# Side-chain swaps in a nanobody against a Methyloglobulus toxin

The target was a toxin from Methyloglobulus sp., possibly a single domain of it.

Target sequence: MQGCKLSKEAQHDLTAIKDYTRINWGNKQAQRYVSEIKECLETLVINPELGKSRDEVCEGLRSIGIGQHVIFYRMGKTDIEVARVLHGRMDVVDRFSHE

Starting nanobody (VHH): QVQLVESGGGLVQAGGSLRLSCAASGFTGVVWRMEWYRQAPGKEREGVAAIYAGGHGTRYADSVKGRFTISRDNAKNTVYLQMNSLKPEDTAVYYCNVAVLTSRRGNEEYWGQGTQVTVSA

The two are predicted to dock like this:
């Protein structure tokens, strides 16, 4: 995906989302849901300031919600750097407390 | 406030064509997905076609592939559904759905009021 770098953790997050969705709602729904997260990321690349500031979690962090998940990212020089894709009920402070 | 206005529905004979339009206005943020859904009497609402702003994607229900084409006009914030080779099974109320990414609430979805399409045998 041009203009977007996924961390190792974000790649694992997306794989886990796909697996969980496949188990609970089937392969077609899993592919659709993950594809729509990726479409949202492509929109963010063009509009990187669209997400809200999450400096209270980590300096420079931004977030935006899609479906049941929240994309956490930073703005790089020419791209966005996706840190995590976490379920909306997760404790984000705990997930970023050592960063 | 956000308005979605569908138009282009009507009565048509089988084999005919219709073009639906949905004009979106009054939103803040970035439209990332525009869709058409339909609901026939006594059936659940189903997705018909989707078009994405950030990717190369369109998506179609299997029942309409090759007959329907979704397109958009970004300058007018309008999505279209060209429906060719219409069948009586396509009879339904067609709804526009627009997904918008906002800084305030993230993803928000909006629905139109629907436009009736009736295909006679």
């Amino acid at each position: 995906m041009q203009g977007c770098k996924l961390s190792k953790e974000a790649q694992h997050d997306l794989t886990a989302i796909k697996d969980y969705t496949r188990i609970n709602w089937g392969n077609k729904q899993a592919q659709r849901y993950v594809s729509e997260i990726k479409e949202c990321l492509e929109t963010l690349v063009i509009n990187p300031e669209l997400g809200k500031s999450r400096d209270e979690v980590c300096e420079g962090l931004r977030s935006i919600g899609i479906g049941q998940h929240v994309i956490f990212y930073r703005m790089g020089k020419t791209d966005i750097e996706v840190a995590r894709v976490l379920h909306g009920r997760m404790d984000v402070v705990d997930r970023f407390s050592h960063e | 406030q956000v308005q979605l206005v569908e138009s282009g529905g009507g009565l048509v004979q089988a084999g005919g064509s219709l073009r639906l339009s949905c004009a979106a206005s009054g939103f803040t943020g970035v439209v990332w997905r525009m869709e058409w859904y339909r609901q026939a009497p006594g059936k659940e609402r189903e997705g018909v076609a989707a078009i994405y702003a950030g990717g190369h994607g369109t998506r179609y229900a299997d029942s309409v592939k090759g007959r329907f084409t979704i397109s958009r006009d970004n300058a007018k914030n309008t999505v279209y559904l060209q429906m060719n080779s219409l069948k009586p099974e396509d009879t339904a109320v067609y709804y526009c759905n627009v997904a918008v990414l906002t800084s305030r609430r993230g993803n928000e979805e909006y629905w139109g009021q629907g436009t009736q399409v009736t295909v006679s045998a």

All structures and binding outcomes here were computed by a model, not measured. Residues are numbered sequentially along each chain, not by an antibody scheme.

The starting design sat across a target helix and a neighbouring loop and strand. Its Val30 and Trp32 (CDR1) and Leu101 (CDR3) covered a largely nonpolar patch that included target Cys40, Thr43, Leu50, Ile64 and Ile66. Target Glu36 formed salt bridges with binder Arg33 and Arg59 and a hydrogen bond with binder Tyr52. Target Arg32 paired with binder Glu35, though it also lay near those two binder arginines.

Each variant was built on and compared with the best design so far, called the reference. All swaps were in the binder.

## 1. N107A

Asn107 in CDR3 shared a backbone hydrogen bond with target Gly65 and rested against Ile66. Predicted affinity after N107A was reduced. The model could not place the variant reliably. Alanine has the same backbone groups, so the asparagine side chain may have helped hold the loop against the strand.

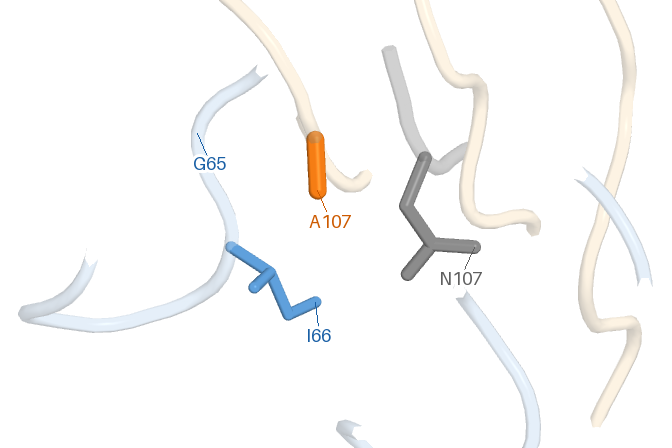
N107A beside target Gly65 and Ile66, with the old side chain gray, the new one orange and target residues blue. The close-ups each come from a single predicted structure, whose polar contacts are dashed; the text goes by what most predictions agree on, which may be fewer bonds.

## 2. Y52S

Tyr52 in CDR2 hydrogen-bonded to target Glu36 and lay against both Glu36 and Glu39. When Y52S was introduced, modelled binding weakened. No dependable binding geometry emerged. Serine keeps a hydroxyl, but was probably too short to reach Glu36 or cover the helix as the ring had.

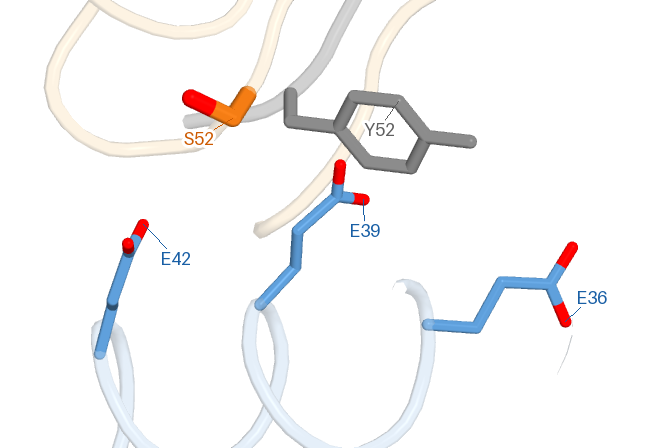
Y52S with target Glu36, Glu39 and Glu42.

## 3. G106E

Gly106 in CDR3 only grazed target Ile64 and Gly65. Per the model, binding after G106E moved downward. The variant's placement was uncertain. The loop may have needed glycine's flexibility, or lacked room for a charged side chain beside the strand.

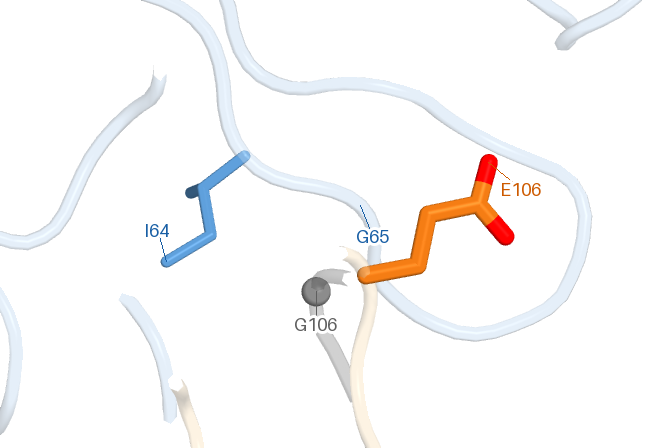
G106E with target Ile64 and Gly65.

## 4. Y52I

Y52I put a branched hydrocarbon in place of the ring that met target Glu36 and Glu39. Contact with the target was predicted to weaken. The complex was too uncertain to inspect, but isoleucine cannot supply the hydrogen bond, and nonpolar bulk alone seemed a poor substitute.

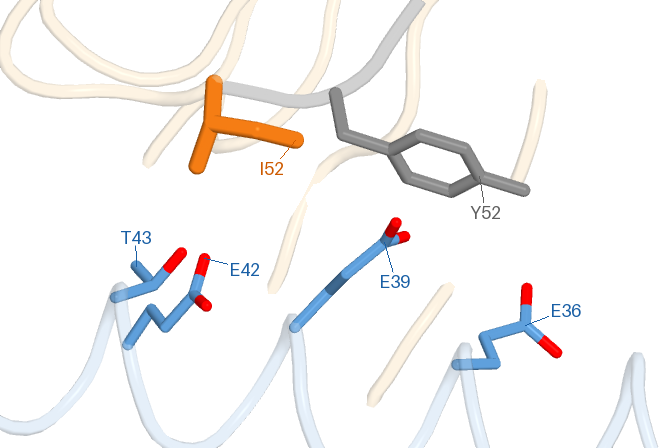
Y52I with target Glu36, Glu39, Glu42 and Thr43.

## 5. Y52L and L101K

Y52L removed the tyrosine at target Glu36, while L101K replaced a leucine nestled among target Cys40, Thr43, Leu50 and Ile64. Under these swaps, the modelled interface became weaker. No clear docking arrangement was found. A charge in the nonpolar patch and a lost hydrogen bond were both plausible costs, and could not be separated.

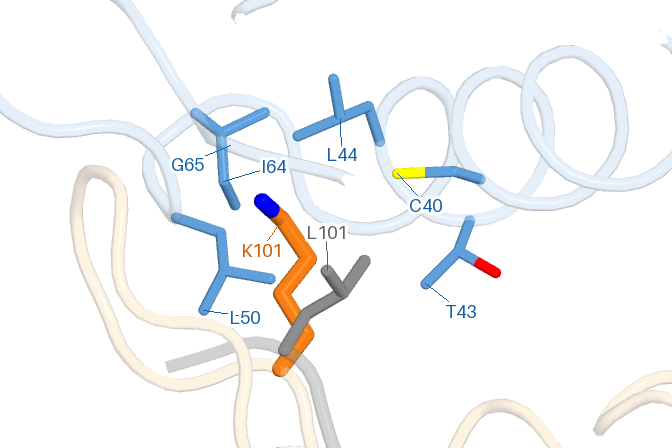
L101K, laid onto the reference's pose, with target Cys40, Thr43, Leu50 and Ile64.

## 6. T102S

Thr102 in CDR3 made only glancing contact with target Leu50 and Ile64. Predicted affinity after T102S was essentially unchanged. Serine brushed the same residues, suggesting that threonine's methyl group contributed little. The starting design remained the reference.

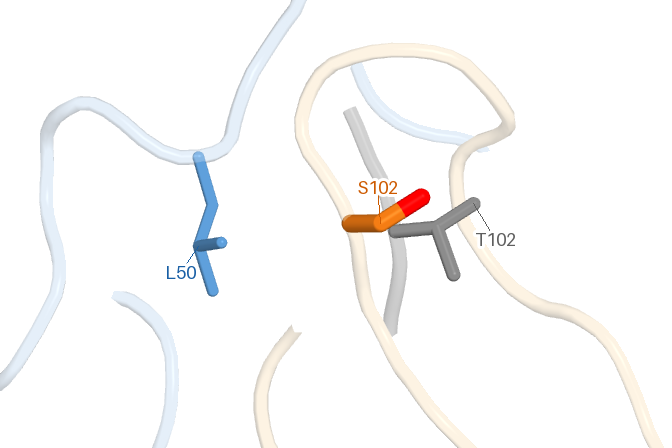
T102S beside target Leu50.

## 7. Y52R and L101P

Y52R replaced the ring lying on target Glu36 and Glu39, and L101P replaced the leucine in the nonpolar patch. When both were introduced, computed binding weakened. The model settled on no trustworthy arrangement. Arginine might in principle pair with the glutamates, but losing the ring, losing leucine's reach or constraining CDR3 with proline could each have outweighed that.

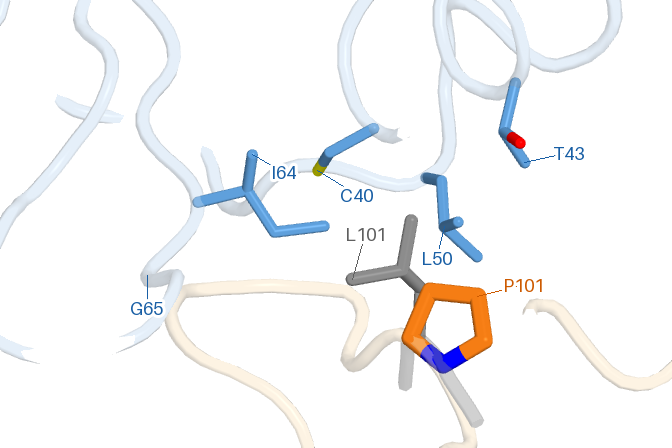
L101P, laid onto the reference's pose, with target Cys40, Thr43, Leu50 and Ile64.

## 8. A53I and T102S

A53I changed a CDR2 residue with no consistent target contact, and T102S again trimmed the threonine near target Leu50 and Ile64. Per the model, binding moved upward, and this variant became the reference.

Ile53 still had no steady partner and Ser102 stayed marginal, but binder Ser103 now leaned on target Lys52. Since T102S alone had been neutral, A53I probably mattered, by itself or in combination. Contacts at the swapped positions did not explain the gain.

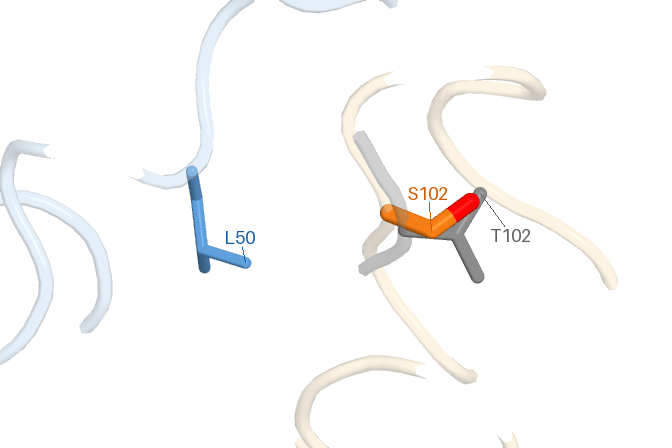
T102S, one swap of this pair, beside target Leu50.

## 9. V30I and S103R

V30I enlarged a valine seated against target Thr43, Asn47 and Leu50. S103R replaced a serine that touched target Lys52 and shared a backbone hydrogen bond with Leu50. With both applied, contact was predicted to weaken sharply. The nanobody could no longer be positioned with confidence. Arginine may have repelled Lys52, or isoleucine may have crowded its site, but neither was tried alone.

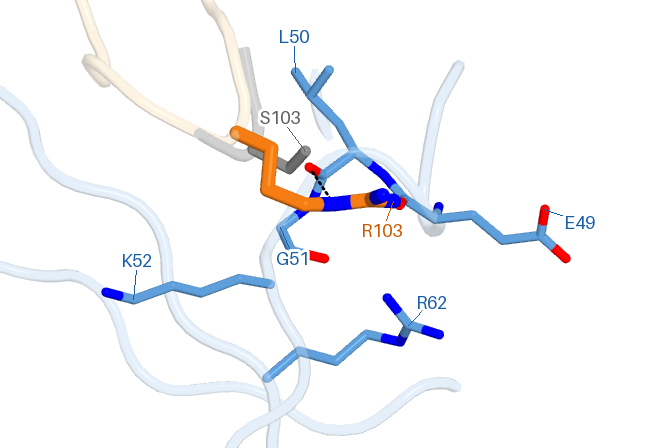
S103R with target Glu49, Leu50, Gly51, Lys52 and Arg62.

## 10. G54A

Gly54 in CDR2 skimmed target Glu39, Glu42, Thr43 and Ile46. Under G54A, the modelled interface became much stronger, and the swap joined the reference. Ala54 sat against target Glu42 and Thr43. Its methyl group probably filled a small gap over the helix, and may also have steadied the loop.

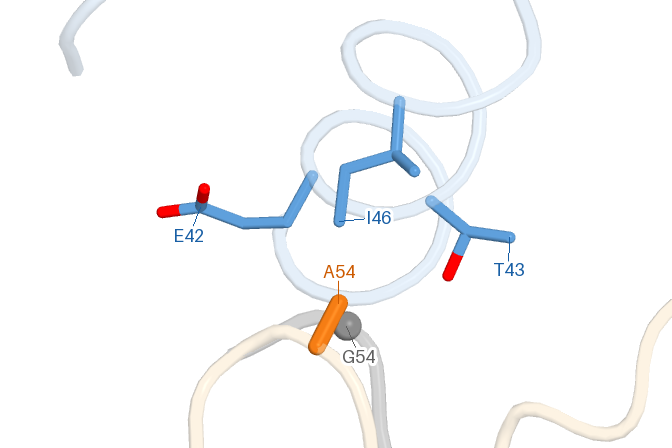
G54A with target Glu42, Thr43 and Ile46.

## 11. V30A

V30A shortened the valine resting on target Thr43, Asn47 and Leu50. Predicted affinity was about the same, and the reference kept valine. Ala30 reached those residues only lightly, so close packing here appeared dispensable.

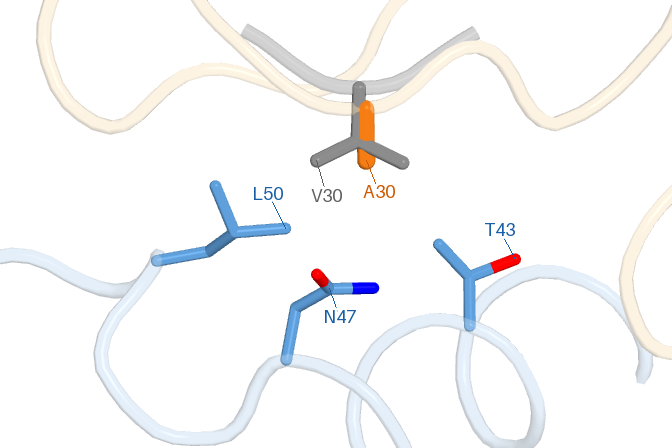
V30A with target Thr43, Asn47 and Leu50.

## 12. G55K and S103D

G55K replaced a CDR2 glycine whose backbone hydrogen-bonded to target Glu39, and S103D replaced the serine against target Lys52. When they were introduced, modelled binding weakened greatly.

Lys55 lay against target Glu42 without the backbone bond, and Asp103 still touched Lys52. Neither formed a salt bridge, despite the complementary charges. Binder Leu101 gained contact with target Leu50, while binder Val30 lost target Thr43. Losing glycine's backbone geometry was one possible cause, though either swap could have been responsible.

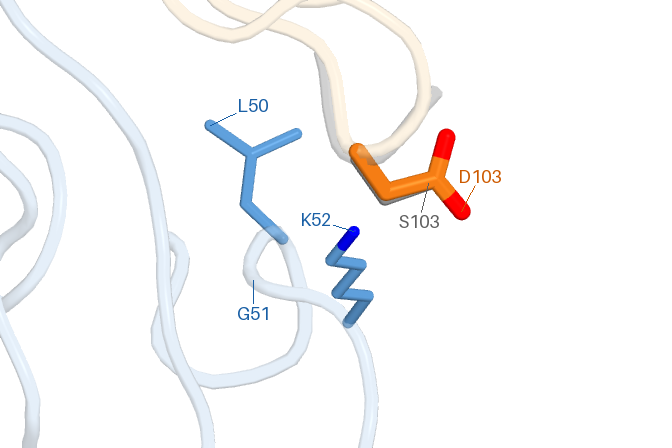
S103D with target Leu50, Gly51 and Lys52.

## 13. A54R

A54R put a long, positive side chain where alanine met target Glu42 and Thr43. Per the model, binding moved steeply downward. Arg54 formed a salt bridge with Glu42 and reached Ile46, but gave up Thr43. An exposed ion pair apparently could not repay the loss of a snug fit, at a site that preferred alanine to both glycine and arginine.

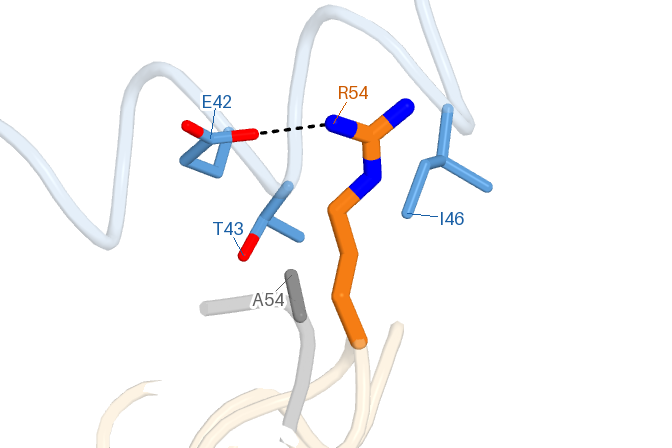
A54R with target Glu42, Thr43 and Ile46.

## 14. S102Y

Ser102 lay at the fringe of target Leu50 and Ile64. With S102Y applied, contact was predicted to strengthen, and the variant became the reference.

Tyr102 itself only grazed Ile64, but its neighbours engaged differently. Binder Leu101 gained contact with target Leu50, and binder Ser103 traded its packing against Lys52 for hydrogen bonds to the backbone of target Leu50 and Lys52. The ring probably acted indirectly, seating CDR3 in a way the smaller residues had not.

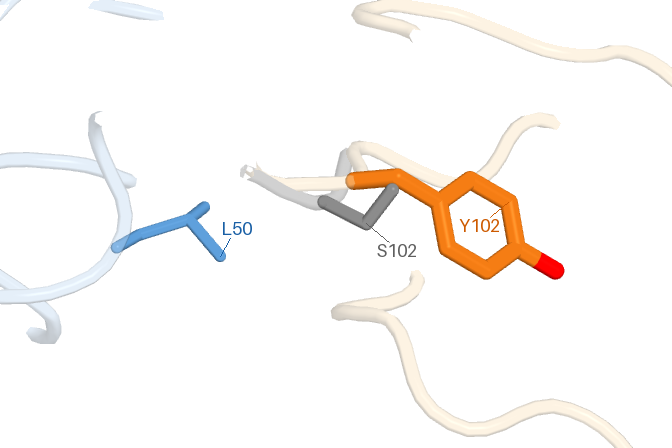
S102Y beside target Leu50.

## 15. V30T

V30T exchanged a methyl for a hydroxyl on the side chain touching target Thr43, Asn47 and Leu50. Under this swap, the computed interface became weaker. Thr30 retained only Leu50, and binder Trp32 lost contact with target Cys40. Since alanine had been tolerated in an earlier reference, added polarity seemed a likelier cause than reduced packing at position 30.

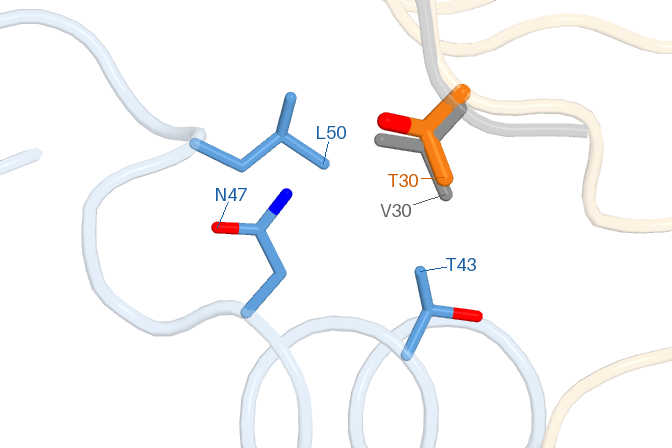
V30T with target Thr43, Asn47 and Leu50.

## 16. G106R

G106R added a large side chain where glycine passed lightly over target Ile64 and Gly65. Predicted affinity was greatly reduced. No reliable complex was obtained. Both charges had now fared poorly here, which suggested a need for glycine's small size or backbone freedom.

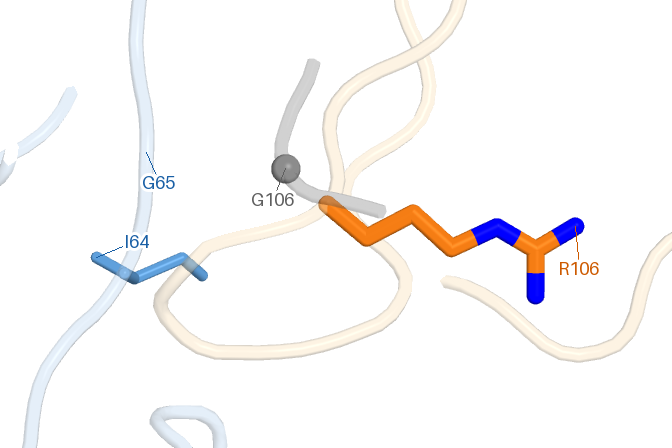
G106R, laid onto the reference's pose, with target Ile64 and Gly65.

## What this target wants from a binder

The best design was variant 14, carrying A53I, G54A and T102Y relative to the start. Its predicted binding was far better than the starting design's, and its interface was modelled with confidence.

Final sequence: QVQLVESGGGLVQAGGSLRLSCAASGFTGVVWRMEWYRQAPGKEREGVAAIYIAGHGTRYADSVKGRFTISRDNAKNTVYLQMNSLKPEDTAVYYCNVAVLYSRRGNEEYWGQGTQVTVSA

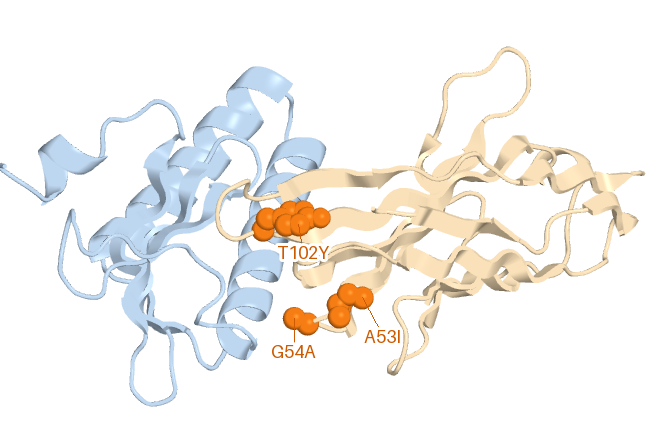
The final complex, with the target pale blue, the binder pale orange and side chains that differ from the start as orange spheres.

The predictions favored nonpolar cover for the target patch around Cys40, Thr43, Leu50, Ile64 and Ile66, supplied by binder Trp32, Leu101 and a small nonpolar residue at 30. Along the acidic helix, they favored tyrosine at binder position 52 and alanine at 54. Binder Arg33, Glu35 and Arg59 provided the salt bridges, although they, like Trp32, were never varied.

In CDR3, the favored arrangement had Ser103 bonded to the target loop's backbone, with Gly106 and Asn107 along the strand. Tyr102, and probably Ile53 in CDR2, appeared to help with little direct contact.

The predictions argued against replacing Tyr52, trimming Asn107, adding polarity at 30, or putting long, charged side chains at 54 or 106. Charges at 55, 101 and 103 were also suspect, though tried only in paired swaps. Every variant that added a charge fared worse, even beside an opposite charge on the target, so close fit and loop seating looked like the better route to predicted affinity.